The target was a DUF3263 domain-containing protein from an unclassified Aeromicrobium.

Target sequence: MTAEDAVDETQDVEPTSRPRDVITESDHELIKIWSQAWRYPGMRNAKVMEVTGLSVTRAAQRLNELIDMPEALAAHPVEVNRLQRIRRKVPATVTGP

Starting antibody Fv, numbered sequentially along each chain: VH: DVQLQESGPSLVKPSQTLSLTCSVTGDSISNKLWSWIRKFPGNRLEYMGYVDRYGDTGYNPSLKSRISITRDTSKNQYYLDLNSVTTEDTATYYCANFLLDYWGQGTLVTVSA VL: DIVLTQSPATLSVTPGNSVSLSCRASQSVEDDLHWYQQKSHESPRLLIKYAGLRESGIPSRFRGRGRGTRFRLSINSVETEDFGMYFCQQSQEQLATFGGGTKLEIK

The predicted pose of the binder on its target:
Amino acid sequence: MTAEDAVDETQDVEPTSRPRDVITESDHELIKIWSQAWRYPGMRNAKVMEVTGLSVTRAAQRLNELIDMPEALAAHPVEVNRLQRIRRKVPATVTGP
Amino acid sequence: DVQLQESGPSLVKPSQTLSLTCSVTGDSISNKLWSWIRKFPGNRLEYMGYVDRYGDTGYNPSLKSRISITRDTSKNQYYLDLNSVTTEDTATYYCANFLLDYWGQGTLVTVSA
Amino acid sequence: DIVLTQSPATLSVTPGNSVSLSCRASQSVEDDLHWYQQKSHESPRLLIKYAGLRESGIPSRFRGRGRGTRFRLSINSVETEDFGMYFCQQSQEQLATFGGGTKLEIK
């Protein structure tokens, strides 16, 4: 093994497509939070940003990727099916309750 | 409890770069969004920008050609760089979380020749 | 940009009396309006979030109301520790904006 063989793969460029193999803990929380009923939409947005560390716009993009993943449907079948139905009715940005 | 503390020079000359550090204790900065705000003489508050968990930023359009917000998760710190300052950049600078419910103590930066 | 206009700029009051501060937004911010207090030599302190939800530890004499473009902060029976600056802030957009402030001072 040369020193070059020990190059840390964690410095590789992040994948440009949605991950198929890994749903993170924050991804699970994002699905749960977004599928809840919220009296104050701004509080949903605040909670989303708190658990994901992303702006609401970036988190919504991640959510749209997640609900197309078989792993997300398997883990959250009711929530994912509901979110897919809502997306079809409002095809622009998924924002608000 | 989360605590934020600003540090950096209190005096900067015009045309130089203003550089500040926010040190965060009691929580990790890695998975959250963090902000910089300033208060001018006369009590006007201005939101400057934020950095997210991947280092992506959002900047006030009035500053976007001069501002850079970066972070170093190994030090649990995030930073403000403001280029080409003028006396109009004299203000108290605050770091805060994105939701603006935790603020640092603030640091006064004077820009003068 | 969403502009927040606070009035009055200065409000003089005798302790024990009640006051009401106004914040007007140039466009609807729905419920995404928050109130801060800043005393001399201190950082801003969140009082009211989402127009009417009092932050933990804030006395019940502070009450917020409003929706859309018009908001008010009421302070019933002002106490001496209440004097200072009050700011409204909107979070409808990702980049916050603040009102110009109302100074609450002793009459």

All structures and outcomes below were computed predictions, not laboratory measurements.

## Round 1: heavy D52N

In CDR-H2, heavy Asp52 lay against target Leu54 and formed a salt bridge with target Arg58. With D52N, predicted binding was sharply reduced. The variant could not be placed reliably. Asparagine is similar in size, so the lost charge probably mattered.

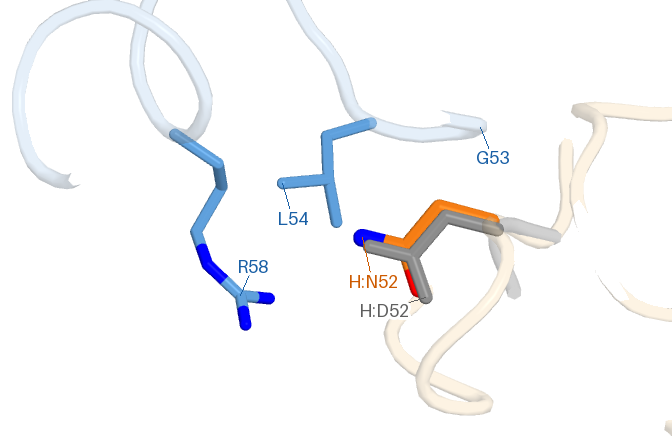
Heavy D52N is overlaid on the earlier pose, with the old side chain gray, the new one orange, and target Gly53, Leu54 and Arg58 blue. The close-ups each come from a single predicted structure, whose polar contacts are dashed; the discussion ignores those that don't recur across predictions.

## Round 2: heavy K32N

Heavy Lys32 in CDR-H1 only grazed target Gly53. K32N was far inferior by the score. No dependable pose emerged, which so marginal a contact did not explain.

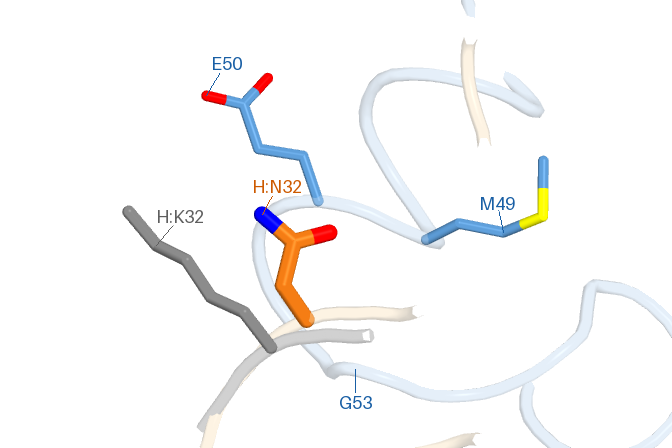
Heavy K32N is shown with target Met49, Glu50 and Gly53.

## Round 3: light L53F

Light Leu53 in CDR-L2 rested on target Tyr40. The L53F variant was predicted to bind more tightly and became the incumbent. Phenylalanine kept that contact and also reached target Met43, suggesting that its ring covered more of this hydrophobic patch.

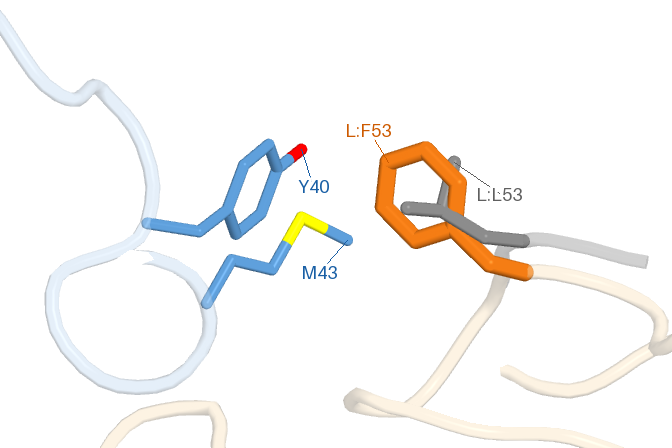
Light L53F is shown with target Tyr40 and Met43.

## Round 4: heavy L33T

Heavy Leu33 in CDR-H1 nestled against target Met49, Gly53 and Leu54. L33T was expected to hurt badly. The binding pose became uncertain, plausibly because the shorter, more polar threonine could not fill this nonpolar site.

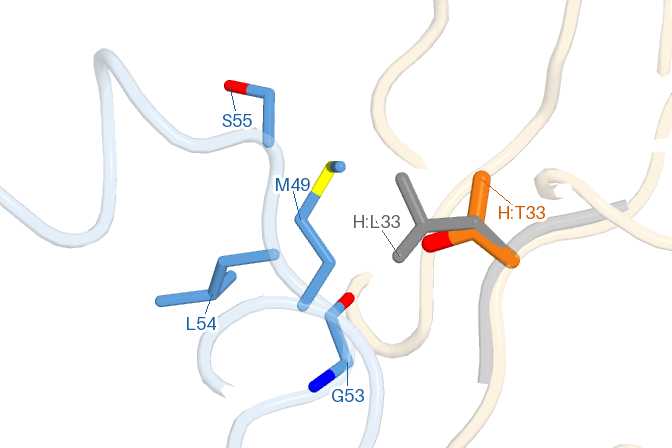
Heavy L33T is overlaid on the earlier pose beside target Met49, Gly53, Leu54 and Ser55.

## Round 5: heavy Y50R

Heavy Tyr50 in CDR-H2 made only glancing contact with target Ser55. Y50R greatly reduced predicted binding. Arginine touched the serine just as lightly, so the contacts gave no explanation, although a positive charge near target Arg58 may have been unfavorable.

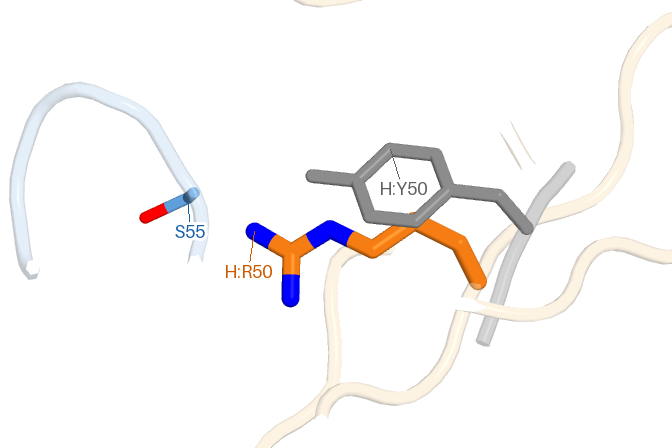
Heavy Y50R is shown with target Ser55.

## Round 6: light Y50M + Q94D

Light Tyr50 in CDR-L2 packed against target Gly42 and Met43 and hydrogen-bonded to the glycine's backbone. Light Gln94 in CDR-L3 hydrogen-bonded to target Ser55 and Thr57. Y50M + Q94D was superior by the score, and both mutations were carried forward.

Methionine retained only the packing against target Gly42, while aspartate kept both hydrogen bonds and added packing against target Ser55. Heavy Leu33 and Tyr50 also closed on that serine, and target Arg58 exchanged a salt bridge with heavy Asp56 for a hydrogen bond with heavy Tyr50. A compact carboxylate may have suited the target's hydroxyl groups, but neither mutation was tested alone.

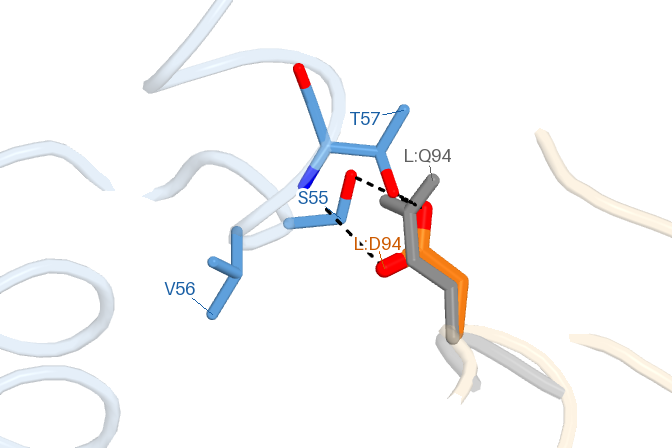
Light Q94D is shown with target Ser55, Val56 and Thr57, with the old binder overlaid on the new pose.

## Round 7: light D94S

Light Asp94 hydrogen-bonded to target Ser55 and Thr57 and packed against the former. The D94S variant was predicted to bind much more weakly. Serine lost both bonds and merely brushed target Ser55, probably lacking the carboxylate's reach and strength as an acceptor.

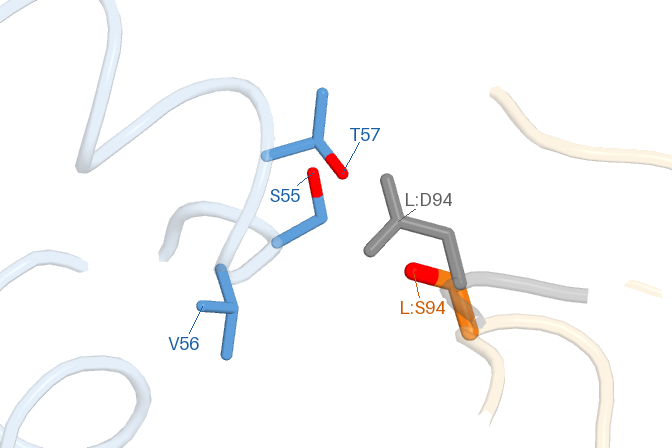
Light D94S is shown with target Ser55, Val56 and Thr57.

## Round 8: heavy F98I

Heavy Phe98 in CDR-H3 lay against target Met49. F98I improved predicted binding and joined the incumbent. Isoleucine preserved the contact, while light Asp31 regained packing with target Tyr40 and light Met50 reached target Met43. Hydrogen bonds from heavy Tyr50 to target Arg58 and from light Asp94 to target Ser55 disappeared. The smaller hydrophobic side chain may have let the light chain settle closer.

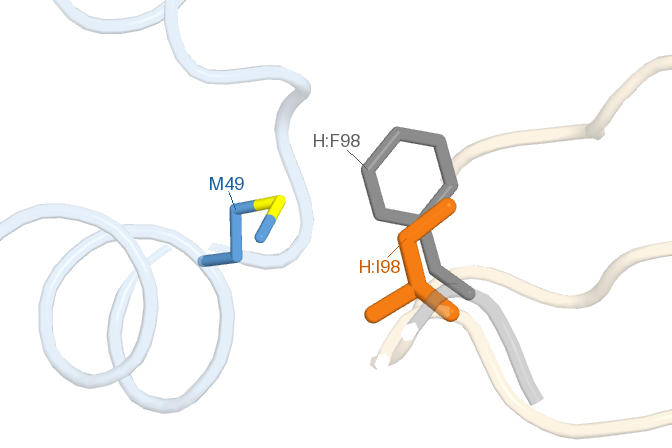
Heavy F98I is shown with target Met49.

## Round 9: heavy I98H

Heavy Ile98 had target Met49 as its packing partner. I98H was inferior by the score. Histidine still met the methionine, but heavy Asp56 lost its contacts with target Thr16 and Ser17, while heavy Asp52 regained its salt bridge with target Arg58. A polar ring presumably matched methionine less well than isoleucine did.

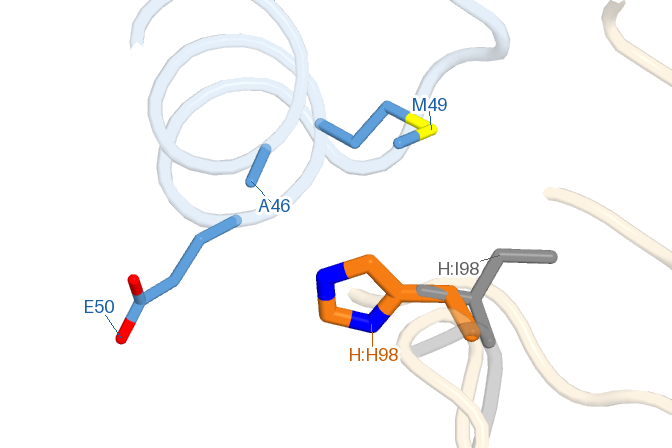
Heavy I98H is shown with target Ala46, Met49 and Glu50.

## Round 10: light E30Y

Light Glu30 in CDR-L1 scarcely reached target Thr2. Predicted binding was essentially unchanged by E30Y, and the incumbent stood. Tyrosine found no stable contact, consistent with a peripheral position.

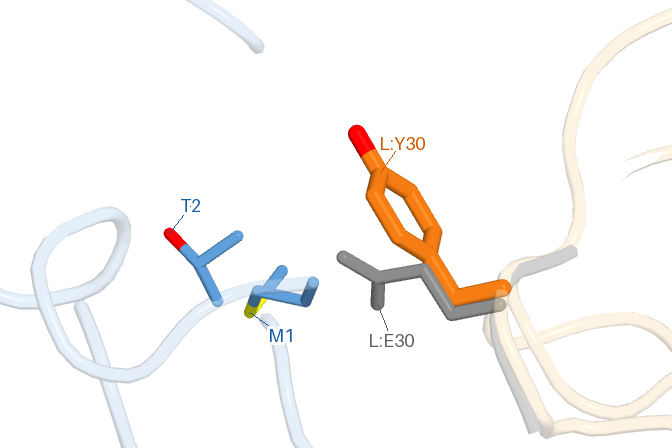
Light E30Y is shown with target Met1 and Thr2.

## Round 11: heavy L33A + light D94T

Heavy Leu33 contacted target Met49, Gly53, Leu54 and Ser55, and light Asp94 hydrogen-bonded to the backbone and side chain of target Thr57. Together, L33A + D94T was expected to hurt severely. Alanine reached only target Gly53, and threonine leaned on target Ser55 without the hydrogen bonds. Either loss could have contributed, since both positions had already proved sensitive.

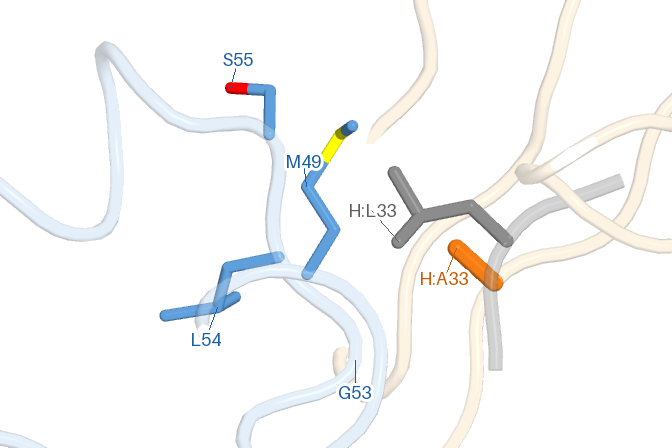
Heavy L33A is shown with target Met49, Gly53, Leu54 and Ser55.

## Round 12: light M50T + F53W

Light Met50 covered target Gly42 and Met43, while light Phe53 covered target Tyr40 and Met43. Predicted binding fell with M50T + F53W. Threonine kept only the methionine contact, tryptophan gained no new partner, and heavy Asp56 let go of target Thr16. The pair may have fitted the patch less well, though their effects could not be separated.

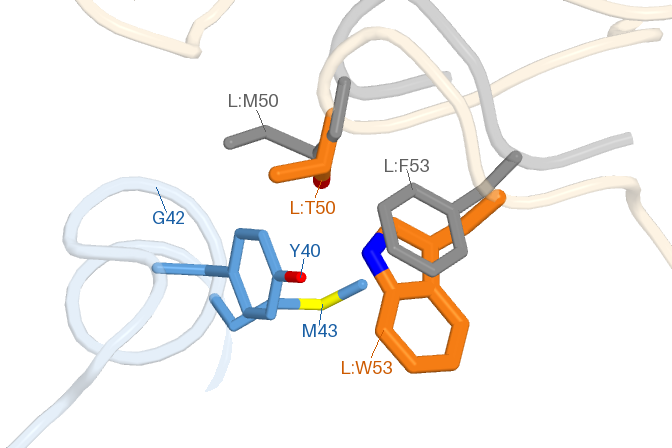
Light M50T + F53W is shown with target Tyr40, Gly42 and Met43.

## Round 13: heavy K32L

Heavy Lys32 still made only faint contact with target Gly53. By the score, K32L was far inferior. Leucine skimmed target Glu50 and Gly53, and the contacts did not account for the drop. Because both asparagine and leucine removed a positive charge, lysine may have provided longer-range attraction to target Glu50 or supported its own loop.

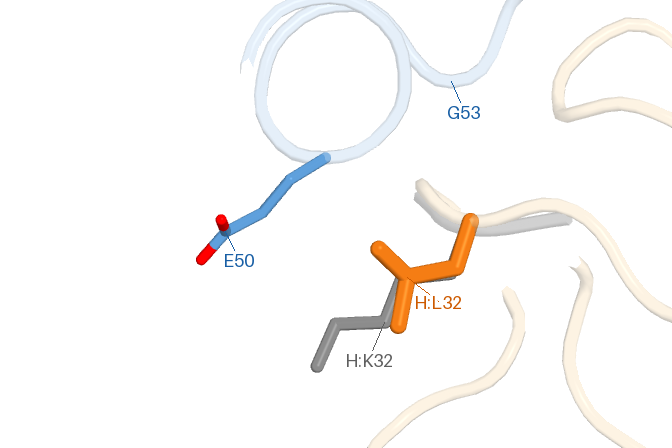
Heavy K32L is shown with target Glu50 and Gly53.

## Round 14: heavy D52S

In the incumbent, heavy Asp52 packed against target Leu54 without its original salt bridge. Much weaker binding was predicted for D52S. Serine only grazed target Gly53, and heavy Asp56 switched from target Thr16 and Ser17 to target Arg58. Taken with D52N, this suggested that a negative charge mattered here even without a steady salt bridge.

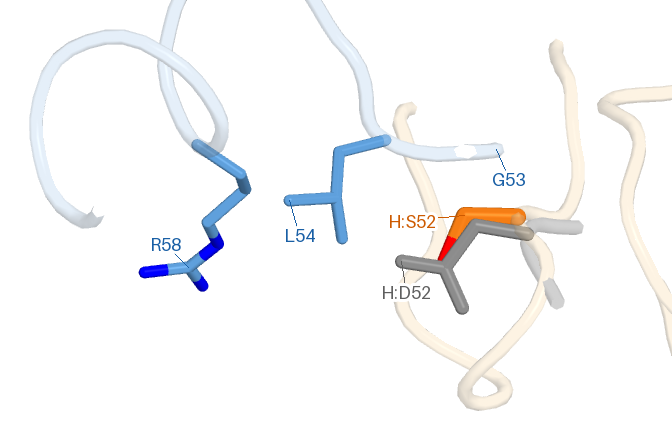
Heavy D52S is shown with target Gly53, Leu54 and Arg58.

## Round 15: heavy Y50W + light D94K

Heavy Tyr50 rested on target Ser55, and light Asp94 hydrogen-bonded to target Thr57. Y50W + D94K reduced predicted binding. The pose shifted, with tryptophan keeping the serine contact and lysine hardly reaching the threonine. Replacing an acceptor with a long, positive donor was a plausible cause, but the bulkier ring could also have contributed.

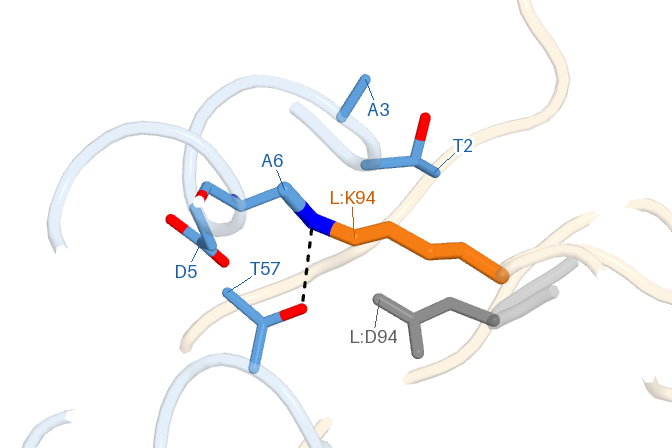
Light D94K is shown with target Thr2, Ala3, Asp5, Ala6 and Thr57, with the old binder overlaid on the new pose.

## Round 16: heavy Y54P

Heavy Tyr54 in CDR-H2 packed against target Arg18, Pro19 and Leu54, and its backbone hydrogen-bonded to target Ser17. Y54P was expected to hurt. Only the leucine contact survived. Proline lacks both an aromatic ring and a backbone NH, which likely loosened the hold on the target's N-terminal loop.

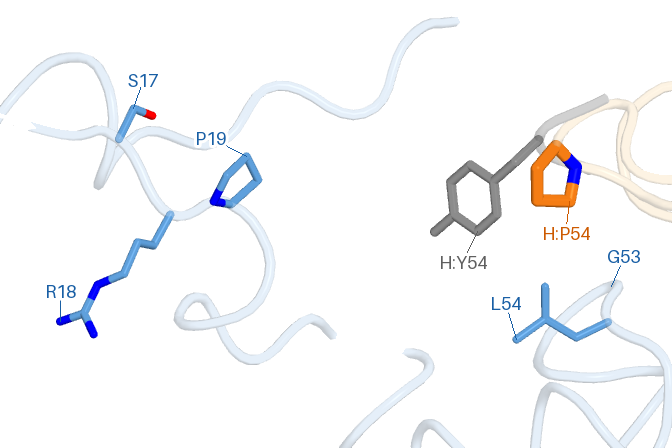
Heavy Y54P is shown with target Ser17, Arg18, Pro19, Gly53 and Leu54.

## Round 17: heavy R53Y

Heavy Arg53 in CDR-H2 hydrogen-bonded to the backbone of target Thr52 and held target Gly53 through packing and a bond between backbones. The R53Y variant was predicted to bind far more weakly. The glycine contacts persisted, but the threonine bond vanished, the pose moved, and heavy Asp56 left target Thr16 and Ser17. Tyrosine apparently could not replace the flexible arginine as a donor to the backbone carbonyl.

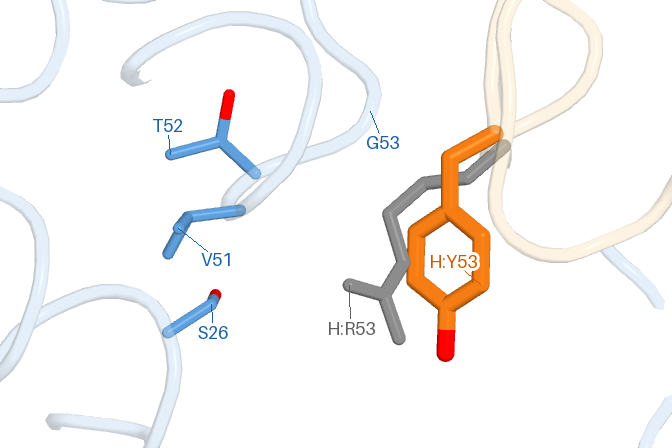
Heavy R53Y is shown with target Ser26, Val51, Thr52 and Gly53.

## The best design and the target's preferences

The best design, reached in round 8, carried heavy F98I and light Y50M + L53F + Q94D. It was far superior to the start by the score, and its interface was predicted with confidence.

Its sequence was: VH: DVQLQESGPSLVKPSQTLSLTCSVTGDSISNKLWSWIRKFPGNRLEYMGYVDRYGDTGYNPSLKSRISITRDTSKNQYYLDLNSVTTEDTATYYCANILLDYWGQGTLVTVSA VL: DIVLTQSPATLSVTPGNSVSLSCRASQSVEDDLHWYQQKSHESPRLLIKMAGFRESGIPSRFRGRGRGTRFRLSINSVETEDFGMYFCQQSQEDLATFGGGTKLEIK

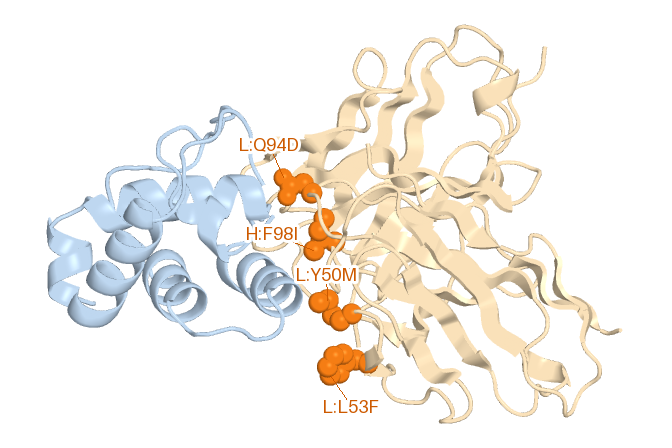
The whole final complex is shown with the target pale blue, the binder pale orange, and side chains that differ from the start as orange spheres.

The predictions favored hydrophobic packing at two patches. Around target Ala46, Met49 and Leu54, this came from aliphatic heavy Leu33, Ile98 and the untested Leu99. Over target Tyr40, Gly42 and Met43, it came from aromatic light Phe53 alongside light Met50, whose own contribution was not isolated.

The favored polar groups were a long donor at heavy Arg53 for the target Thr52 backbone, a carboxylate at heavy Asp52 near target Leu54 and Arg58, and another at light Asp94 for target Thr57. Heavy Tyr54 and Asp56 held the target loop from Thr16 to Pro19 through ring packing and hydrogen bonds.

The predictions argued against shortening heavy Leu33, removing the carboxylate at heavy 52 or light 94, or placing histidine at heavy 98, tyrosine at heavy 53, proline at heavy 54 or arginine at heavy 50. They also favored keeping heavy Lys32, so sparse contact alone did not mark a position as safe to change.